# Side-chain preferences of a minibinder against a TumE family protein

The target is a toxin-antitoxin system TumE family protein from Gammaproteobacteria.

Target sequence: MNPDQGMENLLEMNGWIIQQERGYWVRLEAWRVEPSEHIPHGIRYNLTLHDHHNQRLMGFDNAHVPKAGRKRGYKGRIVEYDHQHTDMNCKGEPYCFESPAQLIEDFWTAVDDCLKKHGVIG

Starting minibinder: RRRYVIIYYRGGLIFEFVFEGDNIYLYVRNADGGPPPSKSIPLRIDDRGLRVIVVRGFDLDDDTLDLVDRLTNVVLSFVPYLLRR

A model of the two together, with the target as the first chain:
Amino acid sequence: MNPDQGMENLLEMNGWIIQQERGYWVRLEAWRVEPSEHIPHGIRYNLTLHDHHNQRLMGFDNAHVPKAGRKRGYKGRIVEYDHQHTDMNCKGEPYCFESPAQLIEDFWTAVDDCLKKHGVIG
Amino acid sequence: RRRYVIIYYRGGLIFEFVFEGDNIYLYVRNADGGPPPSKSIPLRIDDRGLRVIVVRGFDLDDDTLDLVDRLTNVVLSFVPYLLRR
């Protein structure tokens, strides 16, 4: 998937709900914003997994900009603190956004891992 | 195998993709209710042999058909992530 196609796919997924086994479910949100030092790639996203009681178990988002860890873009790399949540009470961990395609791969991998840990899938 | 149901809401319509063997059924219905999806129309077969079949209870206008094409393209790109287990 080339970067332009990955970006279009990510933006088209805004508002999608993807059901998983046993009433678990995923919500995908993504939209364009004005590029800035905090969001140099110009995409705001919130990708989350919920259990059958609608409690958030994990998520990837960039709605929060860590003041101490902020980095300016420079040639070759855009590095931003994007948050990953691995359980419903987890602290945000830094996530290095590389591309929309990589974000999608990393998110679905984390979903599978979380569902396995909760015995939802084998 | 896992079956995935993708629910997408736009313009008062609900789009639901259901995976069943080599078939991907796209159910299109009004969010307010109305005729249940009942008429199956083949949309495409991809290079992996997956068949996308639209199931609807009413005629879809051109803008909605364009949206259906875009949604289907994204769903087909998700197949490796949705069906890898």

All structures and outcomes here are computed predictions, with no binding measured.

## The first strand and the helix

I7T+Y81L is predicted to improve binding over the starting design. On the binder's first strand, Thr7 keeps the backbone hydrogen bond to target Ile17. On its helix, Leu81 still meets target Ile104 and Glu105 but lacks the tyrosine's contact with Trp108, while binder Arg2 gains a hydrogen bond to target Gln20. Neither mutation can be credited alone. Both enter the template, the best design so far, on which each new mutant is built.

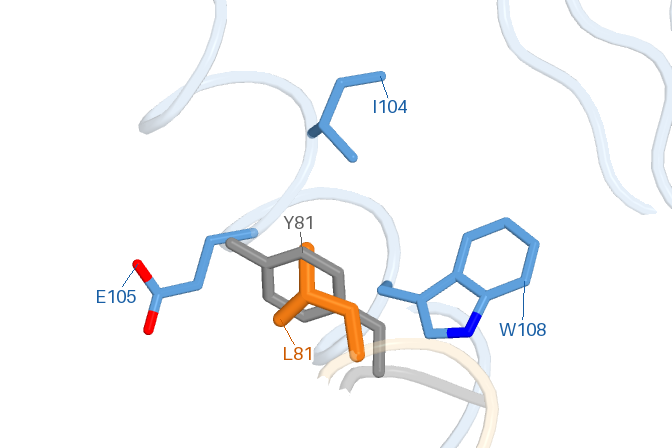
Y81L beside target Ile104, Glu105 and Trp108, with the old side chain gray, the new one orange and target residues blue. Here and below, any dashes link polar atoms that lie close in one sampled model; the text counts only contacts that most of the models share.

V5S brings a large predicted loss. Serine preserves the backbone bond to target Gln19 but gives up valine's packing against it, and binder Arg2 loses its links to target Gln20 and Asp112. Backbone pairing alone appears insufficient here.

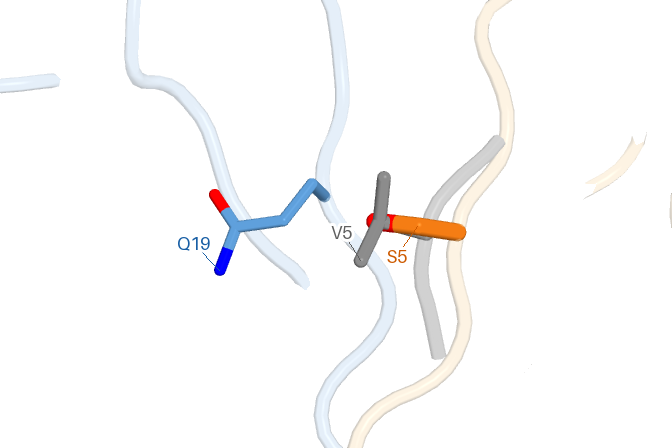
V5S beside target Gln19.

V5T scores far below the template. Where valine paired with target Gln19, the mutant cannot be placed reliably. Threonine has nearly valine's shape, which suggests that trading a methyl group for a hydroxyl is the difficulty.

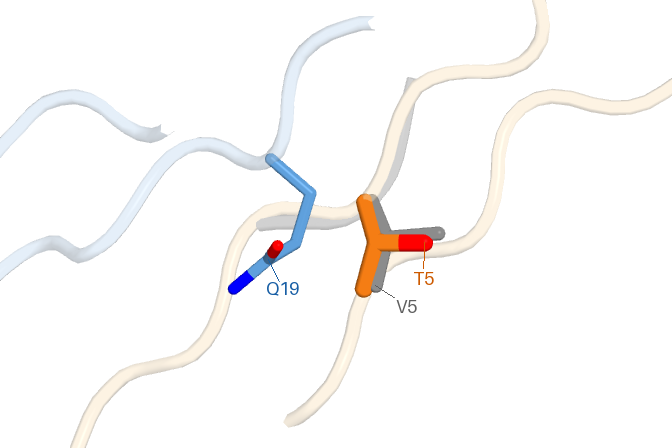
V5T next to target Gln19.

R2Q+F78W is expected to be a much weaker binder, and its position on the target is uncertain. Glutamine lacks the charge that paired binder Arg2 with target Asp112, and tryptophan may crowd the space Phe78 fills against target Asn9, Met13 and Ile104. Either could be responsible.

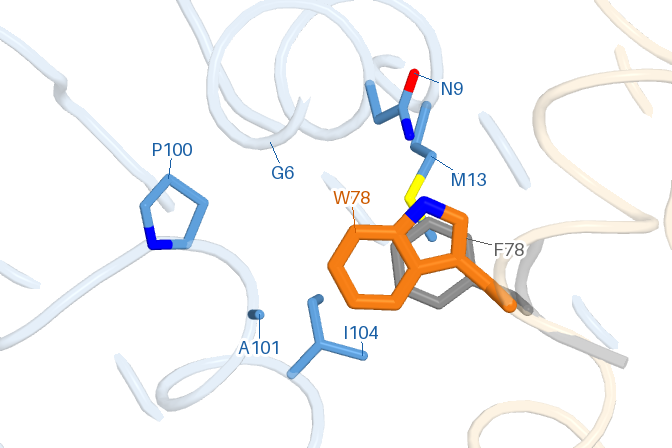
F78W among target residues including Asn9, Met13 and Ile104.

V74A is expected to enhance affinity greatly and joins the template. Alanine on the helix retains contact with target Asn9, Glu12 and Trp16, giving up Met13. Binder Arg70 gains packing against target Glu12, and binder Leu81 against target Trp108, although Arg2 loses its hydrogen bond to target Gln20. The smaller side chain plausibly lets the helix settle closer.

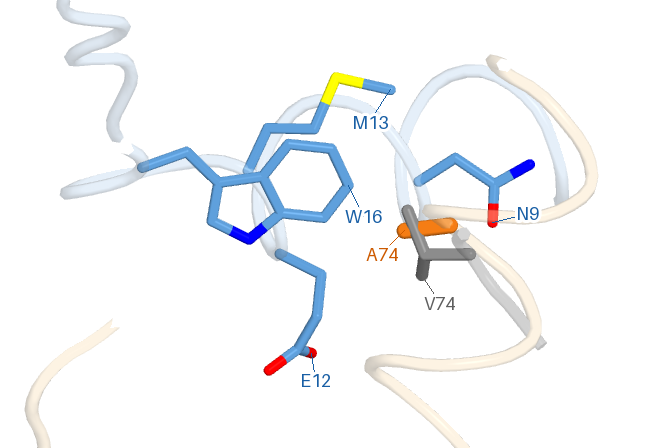
V74A with target Asn9, Glu12, Met13 and Trp16.

R70H+F78W+L81Q is predicted to impair binding severely, and no dependable complex emerges. In the template these helix positions supply a salt bridge to target Glu12 and packing across a largely nonpolar surface that includes target Met13, Trp16, Ile104 and Trp108. Both mutants containing Trp78 fare badly, but neither isolates it.

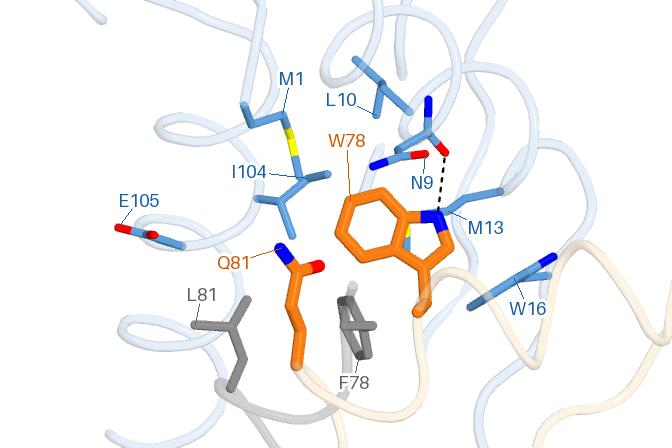
F78W+L81Q near target Met13, Trp16, Ile104 and Glu105.

## The paired strands

R2K+V5Y+I6S scores far below the template. Lys2 keeps arginine's contact with target Glu21, and Tyr5 keeps valine's with target Gln19. Ser6, however, only grazes target Trp16 and Ile18, which isoleucine covered, and binder Thr7 loses its backbone bond to target Ile17. Lost hydrophobic packing at position 6 is a likely cause, though not an isolated one.

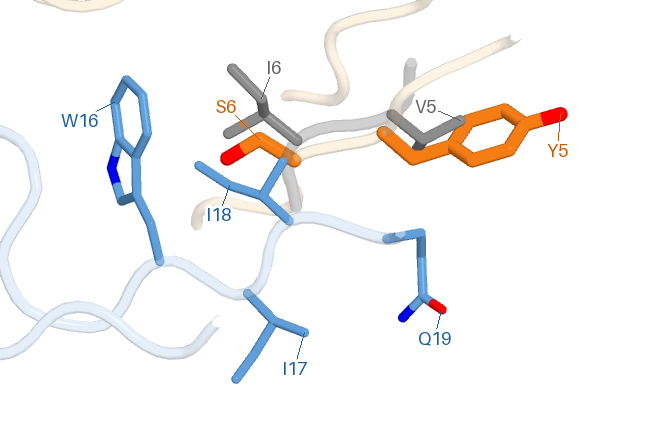
V5Y+I6S along target Trp16, Ile17, Ile18 and Gln19.

V5T+V55D is expected to reduce affinity. This time Thr5 retains both the backbone bond and the packing with target Gln19, and binder position 55, on another strand, has no stable target contact before or after. The contacts leave this loss unexplained.

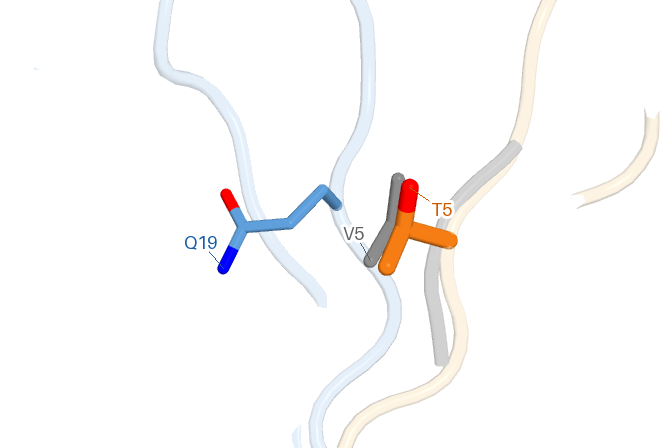
V5T against target Gln19.

## The helix, its tail and the neighbouring strand

S77F+R85Q gives a predicted loss. Phe77 exchanges serine's hydrogen bond to target Asn9 for packing against Gly6, Asn9 and Ala101. In the binder's tail, Gln85 replaces a salt bridge to target Asp112 with a hydrogen bond and no longer reaches target Ile121. Binder Val5 and Leu81 also lose packing, so the cost has several possible sources.

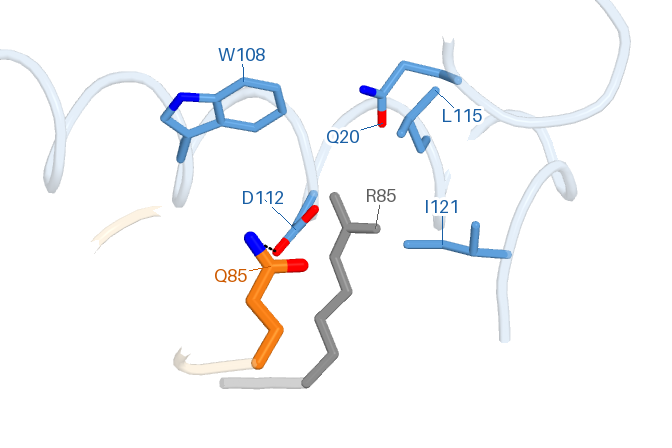
R85Q with target residues including Asp112 and Ile121.

L82V is expected to be a weaker binder. Leucine rests against target Trp108, whereas the shorter valine makes no lasting contact, which suggests that reach matters in this template. Binder Leu81 also leaves that tryptophan, and new contacts to it from binder Tyr4 apparently do not compensate.

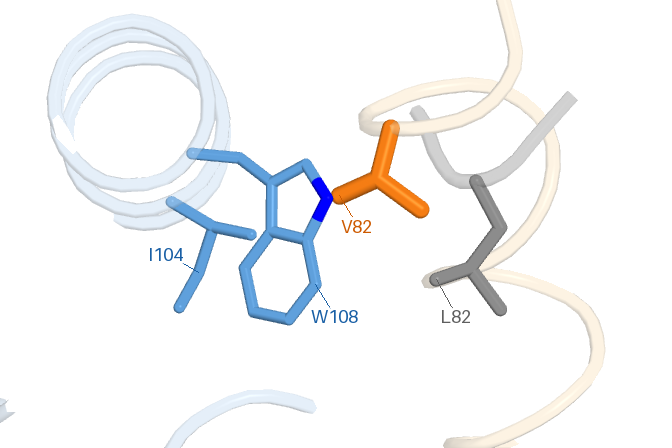
L82V near target Ile104 and Trp108.

L71Q is expected to reduce affinity sharply and leaves the binding mode unresolved. Binder Leu71 only brushes target Glu12 and Trp16, so direct contacts explain little. The leucine may instead support the binder's own fold in a way that polar glutamine cannot.

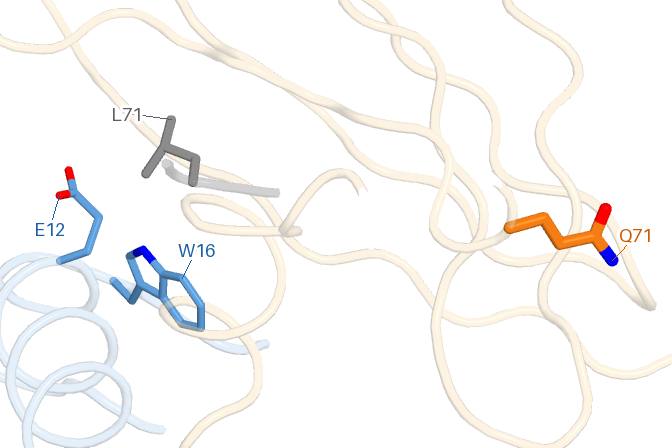
L71Q, overlaid on the template's pose, near target Glu12 and Trp16.

S77F alone produces a large predicted loss. The ring again replaces the hydrogen bond to target Asn9 with packing against Gly6, Asn9 and Ala101. Binder Phe78 trades target Ile18 and Trp108 for Asn9 and Leu10, and binder Leu81 trades target Trp108 for Ala101. In this setting, accommodating the ring seems to draw its neighbours away from useful contacts.

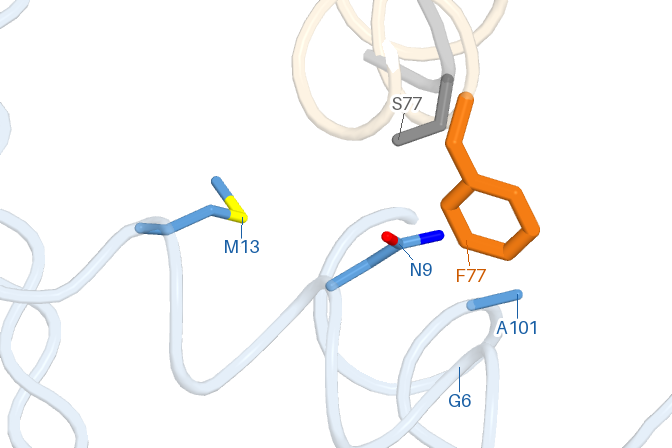
S77F with target Gly6, Asn9, Met13 and Ala101.

V5L scores about level with the template and is not retained. Leucine reproduces valine's backbone bond and packing with target Gln19. Set beside serine and threonine, it suggests that nonpolar character matters more here than exact shape.

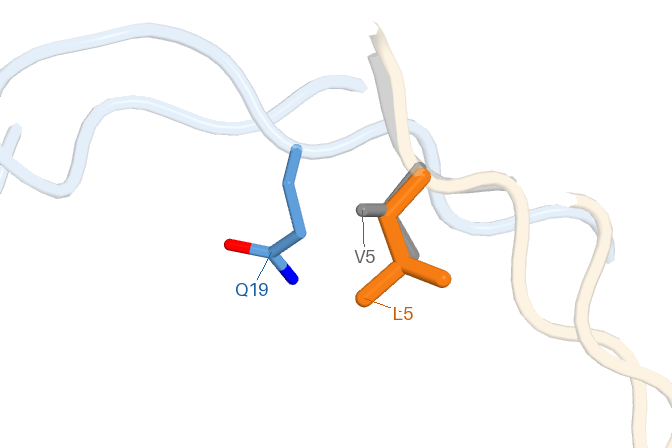
V5L alongside target Gln19.

N73M+L82K+R85L is predicted to impair binding greatly, with no trustworthy placement on the target. Binder Asn73 made only marginal contact, but Leu82 lay against target Trp108 and Arg85 formed a salt bridge to target Asp112. Adding charge at the nonpolar contact and removing it from the ionic one could each contribute.

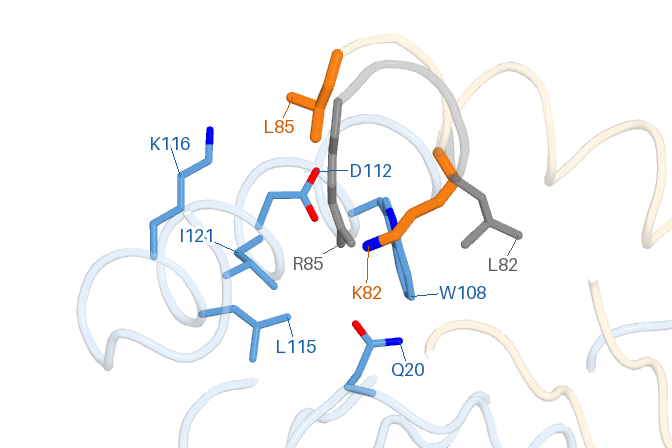
L82K+R85L, overlaid on the template's pose, near target Trp108, Asp112 and Ile121.

Y4L+S77F+L82V is expected to be a stronger binder and becomes the template. Leu4 lightly touches target Ile18, where tyrosine skimmed Gln19 and Gln20. In place of serine's hydrogen bond, Phe77 now reaches target Met13 and Pro100 as well as Gly6, Asn9 and Ala101. Val82 keeps the contact with target Trp108, although binder Leu81 loses it. Since S77F and L82V each score below the same template alone, the mutations appear to depend on one another. Y4L is not tested separately, so its share is unknown.

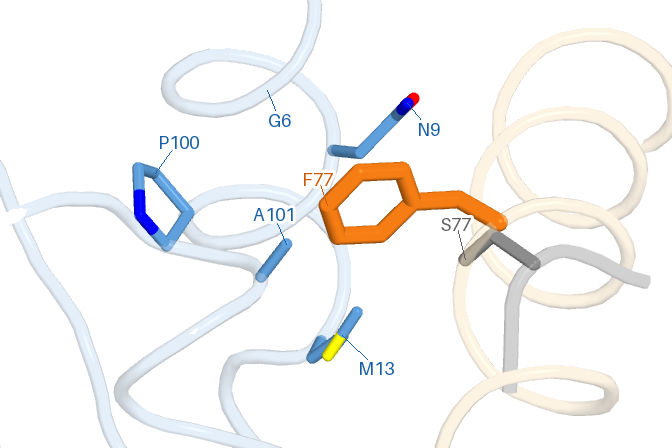
S77F amid target Gly6, Asn9, Met13, Pro100 and Ala101.

## The strand beside target Trp16

Y8L+R51P scores below the template. Leu8 keeps tyrosine's contact with target Trp16 but loses Gly15, while binder Arg10 gains polar contacts with target Glu12 and Asn14. Binder position 51 has no steady contact in either form, but proline could disturb its strand. The two effects cannot be separated.

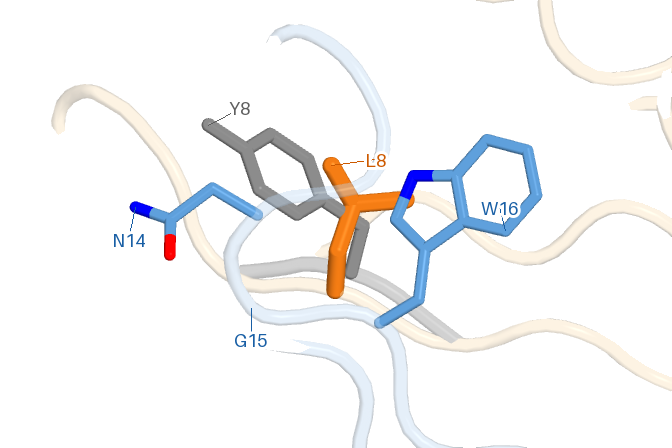
Y8L beside target Asn14, Gly15 and Trp16.

V5A+I6E carries a large predicted loss, and the binder shifts on the target. Ala5 loses the backbone bond to target Gln19. Glu6 gives up packing against target Trp16 and Ile18 and takes over from binder Thr7 in bonding to target Ile17. The strand appears to slip out of register when both hydrophobic side chains are replaced.

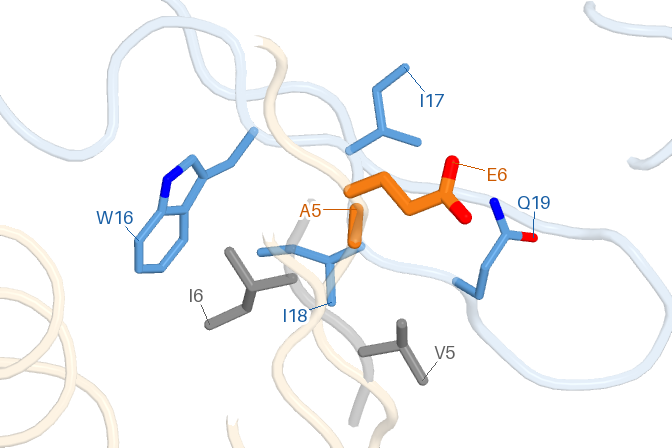
V5A+I6E along target Trp16 to Gln19, with the old binder superimposed on the new pose.

## The interface as a whole

The best design carries Y4L+I7T+V74A+S77F+Y81L+L82V. Its interface is modelled with confidence, and it is expected to be a much stronger binder than the starting design.

Final sequence: RRRLVITYYRGGLIFEFVFEGDNIYLYVRNADGGPPPSKSIPLRIDDRGLRVIVVRGFDLDDDTLDLVDRLTNAVLFFVPLVLRR

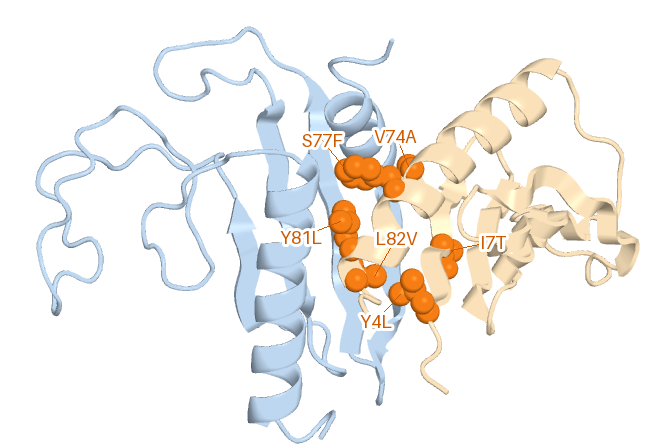
The final complex, with the target pale blue, the binder pale orange and side chains that differ from the start as orange spheres.

The predictions favor a binder that pairs a strand with the target's backbone and lays a helix across the adjacent hydrophobic surface. Binder positions 5 and 7 make the backbone bonds to target Gln19 and Ile17, with valine or leucine preferred at 5. Binder Ile6 and Tyr8 supply aliphatic and aromatic cover for target Trp16.

On the helix, the clearest preference is for a small alanine at 74. Around it, binder Arg70 pairs with target Glu12, Val75 meets target Trp16, and Phe78 spans target Met13, Trp16, Ile18, Ile104 and Trp108. Aliphatic residues at 81 and 82 extend the packing along the target's helix. Phenylalanine at 77 and valine at 82 are favored only in the combination that includes Leu4.

The predictions argue against small polar residues at binder position 5, glutamine at 71, and either S77F or L82V alone. Less certainly, because they occur only alongside other mutations, they disfavor polar or charged residues at 6, tryptophan at 78 and lysine at 82.